# Substitutions in an antibody Fv against a RelE family toxin

A phenylalanine on a lysine-rich helix marked the binding site on the target, a type II toxin-antitoxin system RelE family toxin from Abiotrophia. The site also took in a second helix, the N-terminus and a short strand. All structures and binding outcomes here were computed, and none came from an assay.

Target sequence: MRQIQYSKDAFKFLKKQSKQDSARIISAIERKLPDEDDGPLIGHPPFRKLRVGNFRVIYVNNDVIEIVNIGNRGEIYRRIP

Starting Fv: VH: EVQLVESGGGLVQPKGSLKLSCAASGFNFDGNFMNWVRQAPGKGLEWVARIISGDPDAVTYYADSVKDRFTISRDDSQSMLYLQMNNLKTEDTAMYYCVRSQFDYWGQGTSVTVSS VL: DIQMTQSPASLSASVGETVTITCRASGNIENSLAWFQQKQGKSPQLLVYNANRLNDGVPSRFSGSGSGTQYSLKINSLQPEDFGSYYCQHRDPESVTFGGGTKLEIK

Predicted starting complex, target first:
């Protein structure tokens, strides 16, 4: 099983969401990554993205799946470290 | 290597309180949400609680059977997970397991017996 | 609320046989289902996640299948170390639910 770990920024975003939205984002991450993602974040290697409704997940596919940040659509580039 | 070590179990009377601890090592504890799962003697597995993130304003989930009696918490600086159990009942008698986010690692458990 | 009905509750089989354990969900769970093995006196071990994906180190004689509301764990060519209890698990947005378990015993 591929290990998934969340950055501080990713958890900070999840804490601001409703319990239902947090659960939906986490479920999509666990069910889809890394095989069913929405491709690379153009111009920002090695980052990749996953869309969950109006949310966007930015991650790196290394030995561990690193959830780097989570944000609303339209904020995705501001969430890149 | 990943380790999850539970402690704090024991014998307690009904309506009593007990606090369980889980010491984690060998992985990025801060980057993982955590669970408690219990198993009554000779019975199946029952999920108890989940914590997504620590302070402030932790995001937590509870089974209906323990809601308002149990509190899950964590200390990321010490890589510790906790379960505060209040108003204990005989049906809370179980082995309690510390389990990390994807249920891929389980501790060995700590035994709780609630008996008059 | 999603309810999980696991069957059978107990099963006797001989080494070398093939067995199947099933889980039925009260609604569509979209392959959000895991299988666990628990040997007597030990902690549970993850076998299968996302309905059909084998965890690392799990022998290929184990396989998960199903979709929607019906899921199965199949164990081909049973070995002595496979006897124990088996549980399915579903995670919904606010809770985690285990099936009632299947005790697999040597005949």
């Amino acid at each position: 099983m591929r290990q998934i770990q969340y950055s501080k920024d990713a958890f900070k975003f999840l804490k601001k969401q409703s319990k239902q939205d947090s659960a939906r984002i986490i479920s999509a991450i666990e069910r889809k990554l890394p095989d069913e993602d929405d491709g690379p974040l153009i111009g920002h290697p090695p980052f990749r993205k996953l869309r969950v409704g109006n949310f966007r997940v930015i991650y790196v596919n290394n030995d561990v799946i690193e959830i780097v940040n989570i944000g609303n659509r339209g904020e995705i580039y501001r969430r890149i470290p | 290597e990943v380790q999850l070590v539970e402690s704090g179990g024991g014998l307690v009377q009904p309506k009593g309180s007990l606090k369980l601890s889980c010491a984690a090592s060998g992985f990025n504890f801060d980057g993982n949400f955590m669970n408690w799962v219990r198993q009554a003697p000779g019975k199946g597995l029952e999920w108890v609680a989940r914590i997504i993130s620590g302070d402030p304003d932790a995001v937590t989930y509870y089974a209906d059977s323990v809601k308002d009696r149990f509190t899950i918490s964590r200390d990321d600086s010490q890589s510790m997970l906790y379960l505060q159990m209040n108003n204990l009942k005989t049906e809370d008698t179980a082995m309690y397991y510390c389990v990390r986010s994807q249920f891929d690692y389980w501790g060995q458990g700590t035994s709780v017996t609630v008996s008059s | 609320d999603i309810q999980m009905t696991q069957s059978p509750a107990s099963l006797s089989a001989s080494v070398g046989e093939t067995v199947t354990i099933t889980c039925r969900a009260s609604g569509n769970i979209e392959n959000s289902l895991a299988w666990f093995q628990q040997k007597q006196g030990k902690s549970p071990q993850l076998l299968v996640y996302n309905a059909n994906r084998l965890n690392d180190g799990v022998p290929s004689r184990f396989s998960g299948s199903g979709s929607g509301t019906q899921y199965s764990l199949k164990i081909n060519s049973l070995q002595p170390e496979d006897f124990g209890s088996y549980y399915c698990q579903h995670r919904d947005p606010e809770s985690v639910t285990f099936g009632g378990g299947t005790k697999l015993e040597i005949k």

Residues were numbered sequentially along each chain, without an antibody numbering scheme.

## Heavy I52->L

Heavy I52->L left the Fv a stronger predicted binder. Both side chains in this CDR-H2 position packed against target F11 and I26, and heavy G54 lost a backbone hydrogen bond to target K15, so the contacts did not explain the gain. Leucine, branching farther from the backbone, may have fitted this hydrophobic patch better. The mutant became the working design.

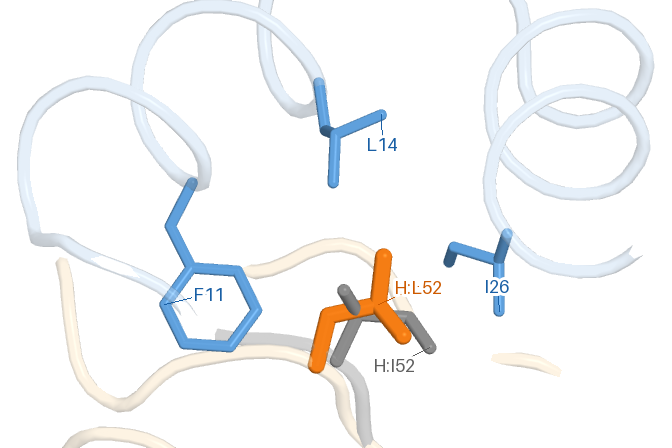
Heavy I52->L, with the old side chain in gray, the new in orange and target F11, L14 and I26 in blue. The close-ups each come from a single predicted structure, whose polar contacts are dashed; only those that persist from model to model count as bonds in the text.

## Light Y49->F

The predicted affinity of light Y49->F stayed about level with the working design, and the mutant was set aside. Either framework ring packed against target M1, suggesting that the hydroxyl added little.

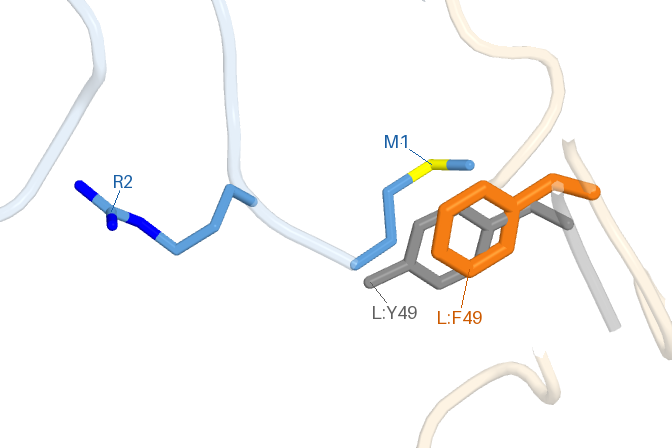
Light Y49->F beside target M1 and R2.

## Light P93->Q and E94->D

Modelled in complex, the light P93->Q, E94->D mutant seemed no different as a binder and was not kept. In CDR-L3, proline had rested on target A23; glutamine also reached target S22 and I26 and added hydrogen bonds. Light residue 94 shifted from target Q20 to K19. Loss of the salt bridge between light R53 and target D35 may have offset the additions.

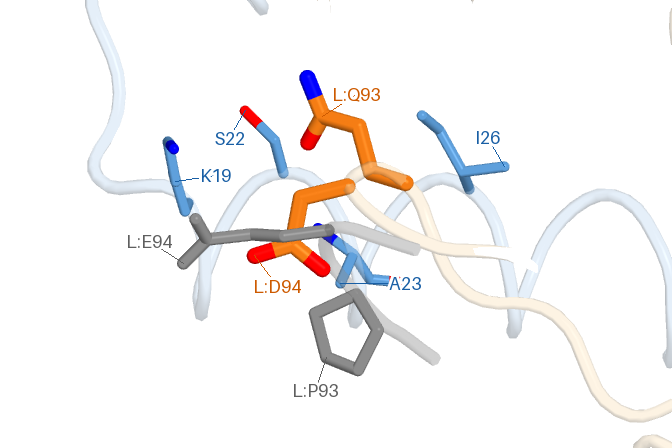
Light P93->Q and E94->D near target K19, S22, A23 and I26, with the old binder laid onto the new pose.

## Heavy D30->E and S53->G

The model suggested that heavy D30->E with S53->G tightened binding, and both entered the working design. Aspartate in CDR-H1 had grazed target F11, while the longer glutamate also brushed target Y6 and K8. Glycine gave up most of serine's packing against F11. A better reach toward the positive lysine or a more flexible CDR-H2 could have helped, but neither substitution was tested alone.

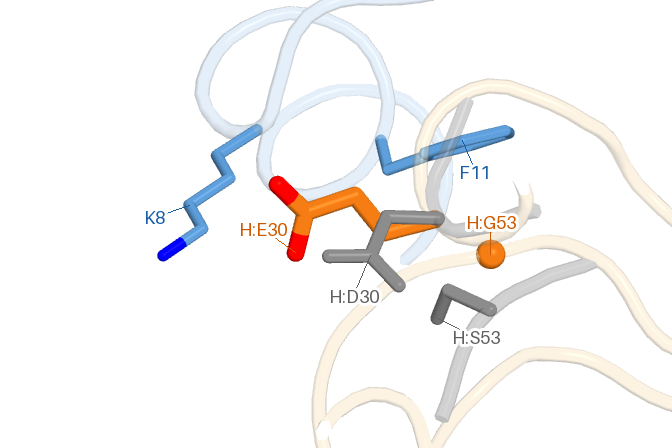
Heavy D30->E and S53->G near target K8 and F11.

## Heavy S101->Y and Q102->V

Predicted binding was impaired in the heavy S101->Y, Q102->V mutant, which was discarded. In CDR-H3, serine had hardly met target E30, whereas tyrosine packed on target I4, Y6 and E30 and hydrogen-bonded to the latter two. Valine retained packing on target M1 but lost glutamine's contact with I4 and its hydrogen bonds to the target backbone at R2 and I4. Leaving those backbone groups unpartnered may have outweighed the new contacts.

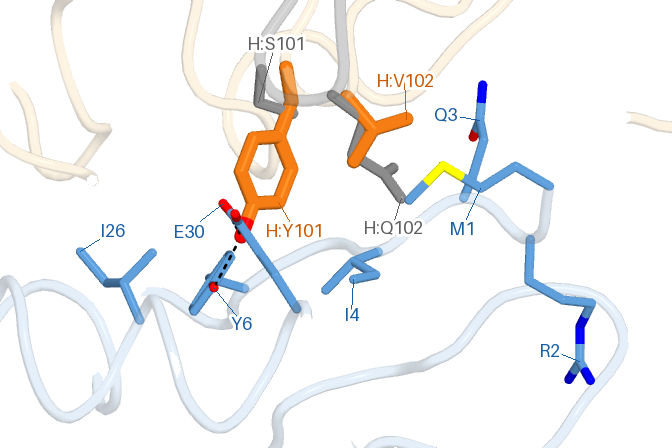
Heavy S101->Y and Q102->V among target M1, R2, Q3, I4, Y6, I26 and E30.

## Heavy N32->G and light Y49->K

Heavy N32->G with light Y49->K left a far weaker predicted binder, and both were dropped. Glycine lost asparagine's faint contacts with target I4 and Q5, while lysine still packed on target M1. Hydrogen bonds from heavy Y61 to target K19 and heavy R100 to target Q3 disappeared. A loosened CDR-H1 or a charge replacing the ring against methionine could have been responsible.

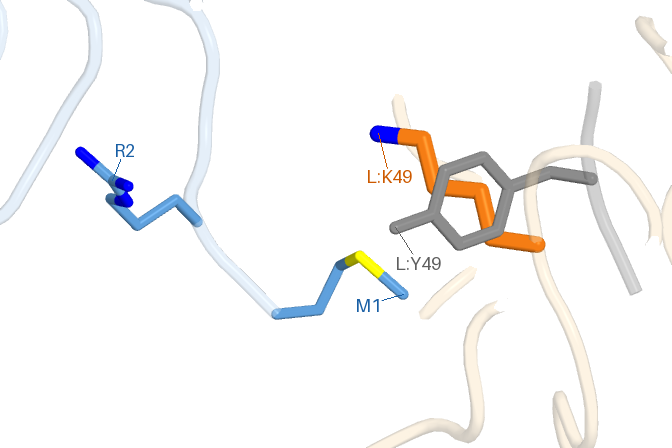
Light Y49->K beside target M1 and R2.

## Light R53->Y and P93->A

The computed affinity of light R53->Y with P93->A remained near that of the working design, so neither was adopted. Tyrosine in CDR-L2 gave up the salt bridge to target D35, while alanine kept proline's contact with target A23 and added I26. Exposed salt bridges often contribute little, because water competes for both charges.

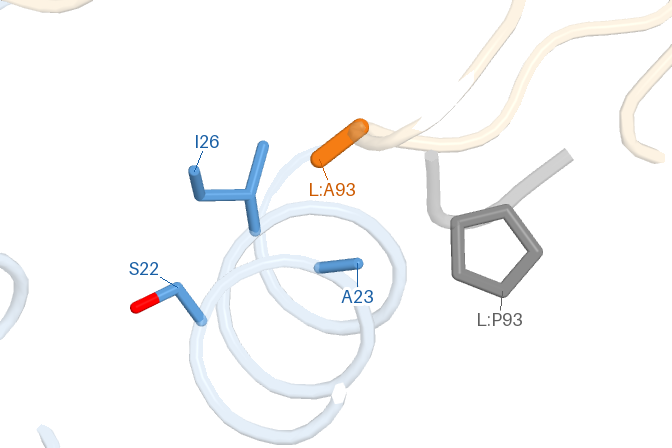
Light P93->A near target S22, A23 and I26, with the old binder laid onto the new pose.

## Light N55->Q and P93->A

The modelled light N55->Q, P93->A mutant appeared to bind about equally well and was passed over. Asparagine in CDR-L2 had only skimmed target M1; the longer glutamine hydrogen-bonded to its backbone. Alanine again took proline's place against target A23.

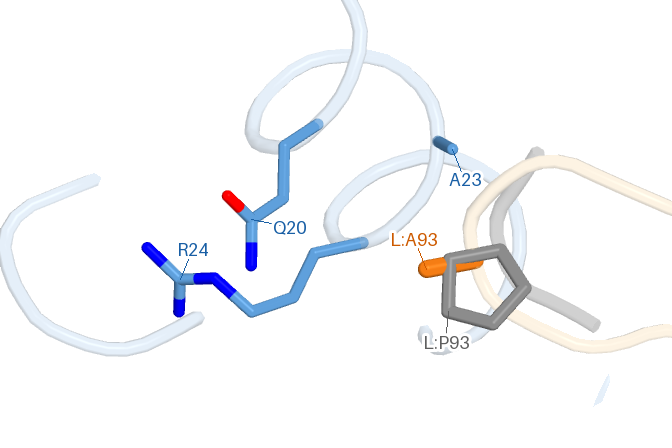
Light P93->A near target Q20, A23 and R24.

## Heavy S101->Q and light R53->Y

The model indicated that heavy S101->Q with light R53->Y scarcely changed binding, and the working design stood. Unlike serine, glutamine hydrogen-bonded to the target I4 backbone and packed on target Y6. Tyrosine lost the bridge to target D35 and found no lasting partner. Gain and loss may have cancelled, or both may have been small.

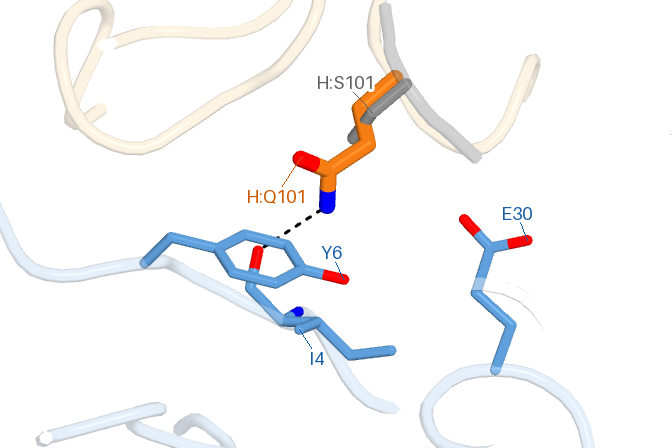
Heavy S101->Q near target I4, Y6 and E30.

## Heavy G31->D and G53->V

Predicted binding was severely impaired by heavy G31->D with G53->V, and the mutant was rejected. G31 had made a backbone-to-backbone hydrogen bond with target Y6, and G53 had lain just against target F11. The mutant could not be placed reliably, so its contacts were unknown. Either new side chain might have crowded the interface or distorted its loop.

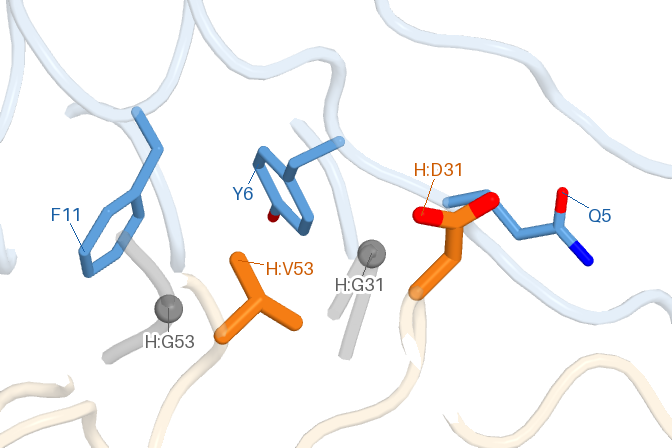
Heavy G31->D and G53->V with target Q5, Y6 and F11.

## Heavy Q102->R

Heavy Q102->R left an about equally good predicted binder and was not retained. Arginine preserved the packing on target M1 and I4 and the hydrogen bond to the target R2 backbone, while trading the backbone bond at I4 for one at target E30. Both long, polar side chains could apparently fill this role.

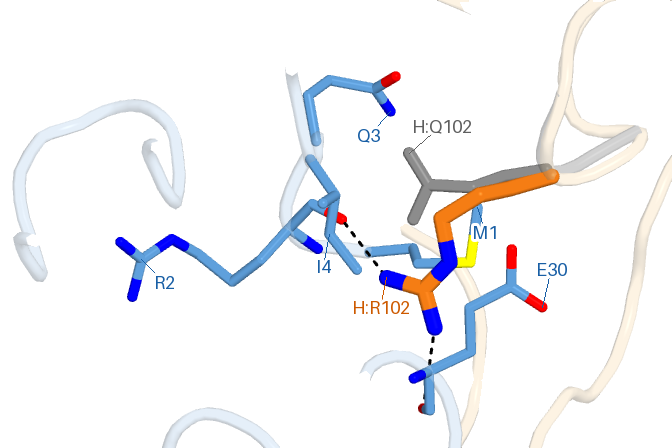
Heavy Q102->R among target M1, R2, Q3, I4 and E30.

## Heavy D57->S and light P93->N

The predicted affinity of heavy D57->S with light P93->N held roughly level, and neither went forward. Serine in CDR-H2 hydrogen-bonded to target K15, which aspartate had only grazed, but gave up a complementary charge. Asparagine packed on target R24 instead of A23.

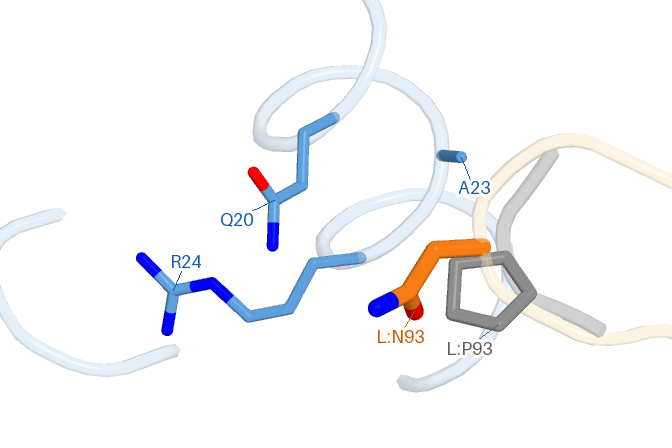
Light P93->N near target Q20, A23 and R24.

## Light P93->L

In the modelled complex, light P93->L seemed no different as a binder and was set aside. Leucine packed on target A23 as proline had, while heavy Y61 lost its packing there and light E94 left target Q20. Extra hydrophobic bulk apparently found no pocket to fill.

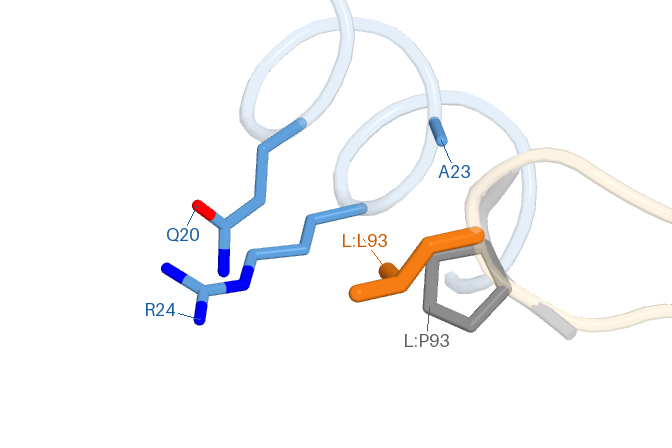
Light P93->L near target Q20, A23 and R24.

## Heavy L52->I and D55->N

The model suggested that heavy L52->I with D55->N loosened binding, so both were discarded. Leucine by then packed on target F11, L14 and I26; isoleucine reached only F11. Asparagine lost aspartate's glancing contact with target K15, although heavy E30 gained a salt bridge to target K8. The result agreed with the earlier preference for leucine, but the lost charge may also have mattered.

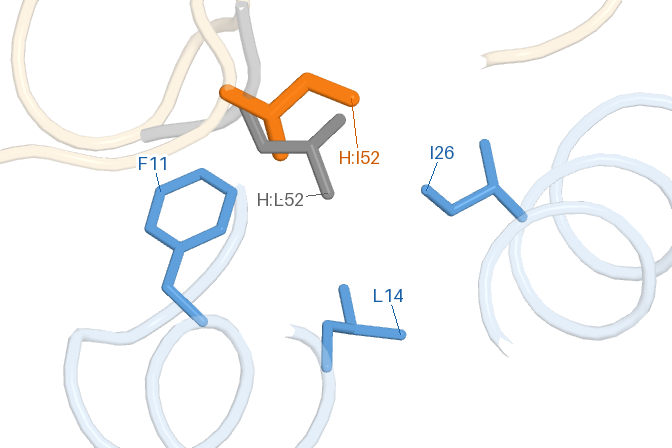
Heavy L52->I against target F11, L14 and I26.

## Light E30->Y

Predicted binding was essentially unchanged by light E30->Y, which was not kept. Both side chains in this CDR-L1 position merely brushed target R31, probably too peripherally for charge or ring to count.

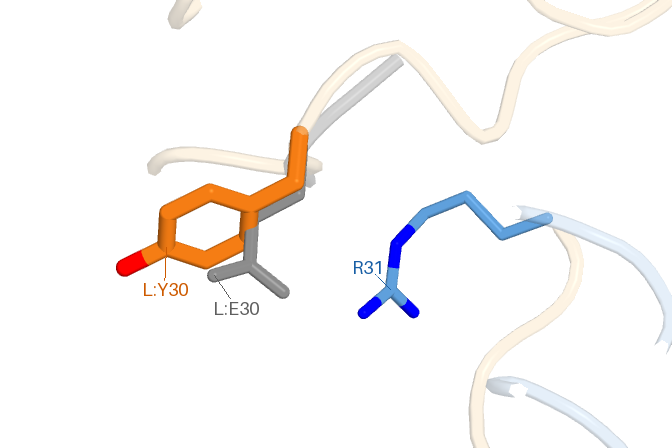
Light E30->Y near target R31.

## Heavy F33->I and Q102->R

Heavy F33->I with Q102->R left a stronger predicted binder, which became the working design. Isoleucine in CDR-H1 kept phenylalanine's contacts with target Y6 and I26 and added F11. Arginine again swapped a target backbone hydrogen bond at I4 for one at E30. Since arginine alone had been neutral, the gain appeared to need isoleucine, by itself or in combination. The smaller, branched residue may have nested better between the target's rings.

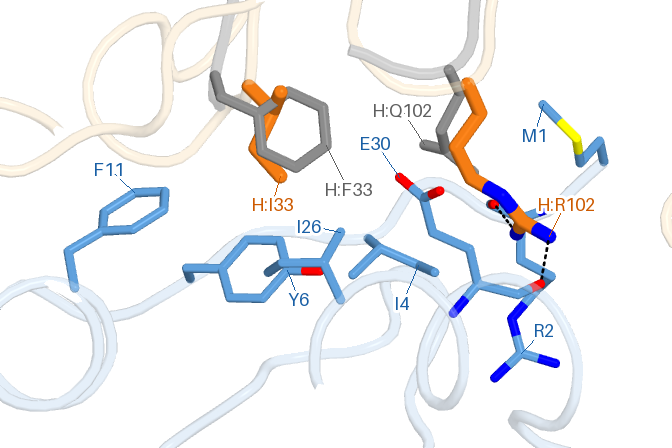
Heavy F33->I and Q102->R among target M1, R2, I4, Y6, F11, I26 and E30.

## Heavy D104->I

The computed affinity of heavy D104->I stayed close to the working design, which was retained. Isoleucine in CDR-H3 still packed on target M1 but lost the hydrogen bond to target Q3, and heavy N28 lost its bond to target Q5. New packing of heavy R102 and Y105 on Q3 may have compensated.

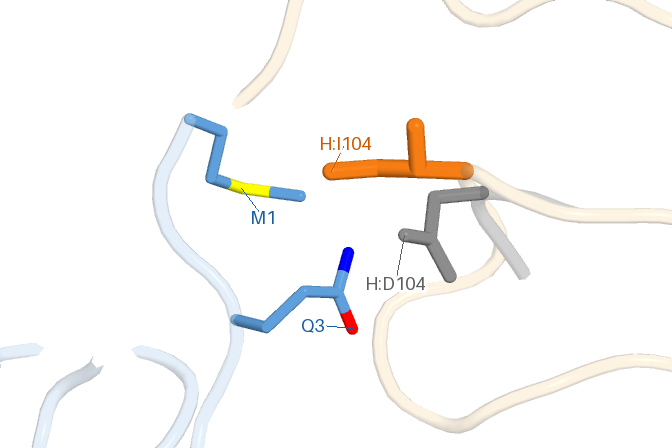
Heavy D104->I beside target M1 and Q3.

## Heavy E30->I and light R53->H

The modelled heavy E30->I, light R53->H mutant seemed an equivalent binder and was not adopted. Isoleucine lost glutamate's slight contact with target K8 but still grazed F11. Histidine replaced the salt bridge to target D35 with a hydrogen bond. Neither charge appeared essential.

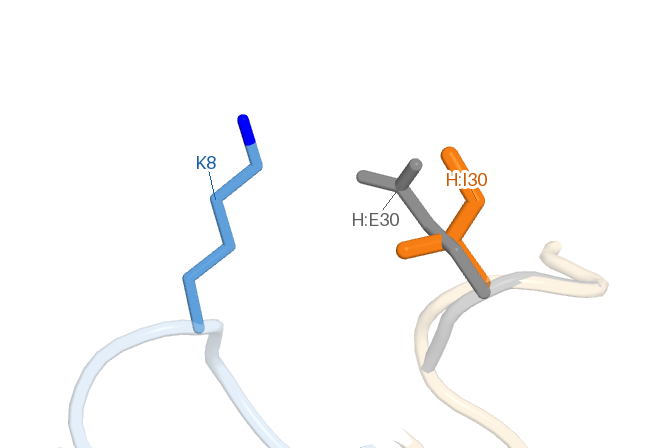
Heavy E30->I near target K8.

## The final design

The best design carried heavy D30->E, F33->I, I52->L, S53->G and Q102->R, with the light chain unchanged. It was predicted to bind far better than the starting Fv, through a confidently modelled interface.

Final Fv: VH: EVQLVESGGGLVQPKGSLKLSCAASGFNFEGNIMNWVRQAPGKGLEWVARILGGDPDAVTYYADSVKDRFTISRDDSQSMLYLQMNNLKTEDTAMYYCVRSRFDYWGQGTSVTVSS VL: DIQMTQSPASLSASVGETVTITCRASGNIENSLAWFQQKQGKSPQLLVYNANRLNDGVPSRFSGSGSGTQYSLKINSLQPEDFGSYYCQHRDPESVTFGGGTKLEIK

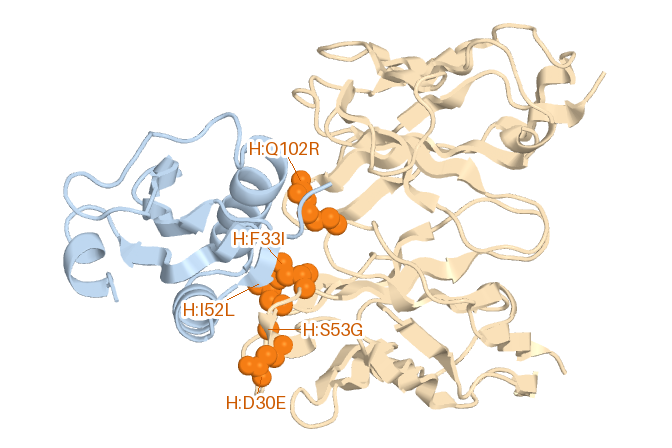
The final complex, with the target in pale blue, the binder in pale orange and side chains that differ from the start as orange spheres.

## What the target wanted

The predictions favored close aliphatic packing on target Y6, F11, L14 and I26, supplied by heavy I33 and L52. Nearby, they favored keeping glycine at heavy 31, which paired with the target Y6 backbone, and at heavy 53, beside F11. At the target's N-terminus they favored a long hydrogen-bond donor, glutamine or arginine, at heavy 102 and an aromatic ring at light 49 against M1. Heavy G54, P56, T60 and Y61 held target K15 and K19 through hydrogen bonds involving backbone, and light R91 paired with target E30, although these positions were never varied.

Light 30, 53 and 93 and heavy 30 and 104 tolerated varied chemistry, and extra contacts alone did not ensure better predicted binding. The combinations to avoid replaced both glycines at heavy 31 and 53, paired heavy G32 with light K49, paired heavy Y101 with V102, or restored heavy I52 alongside N55.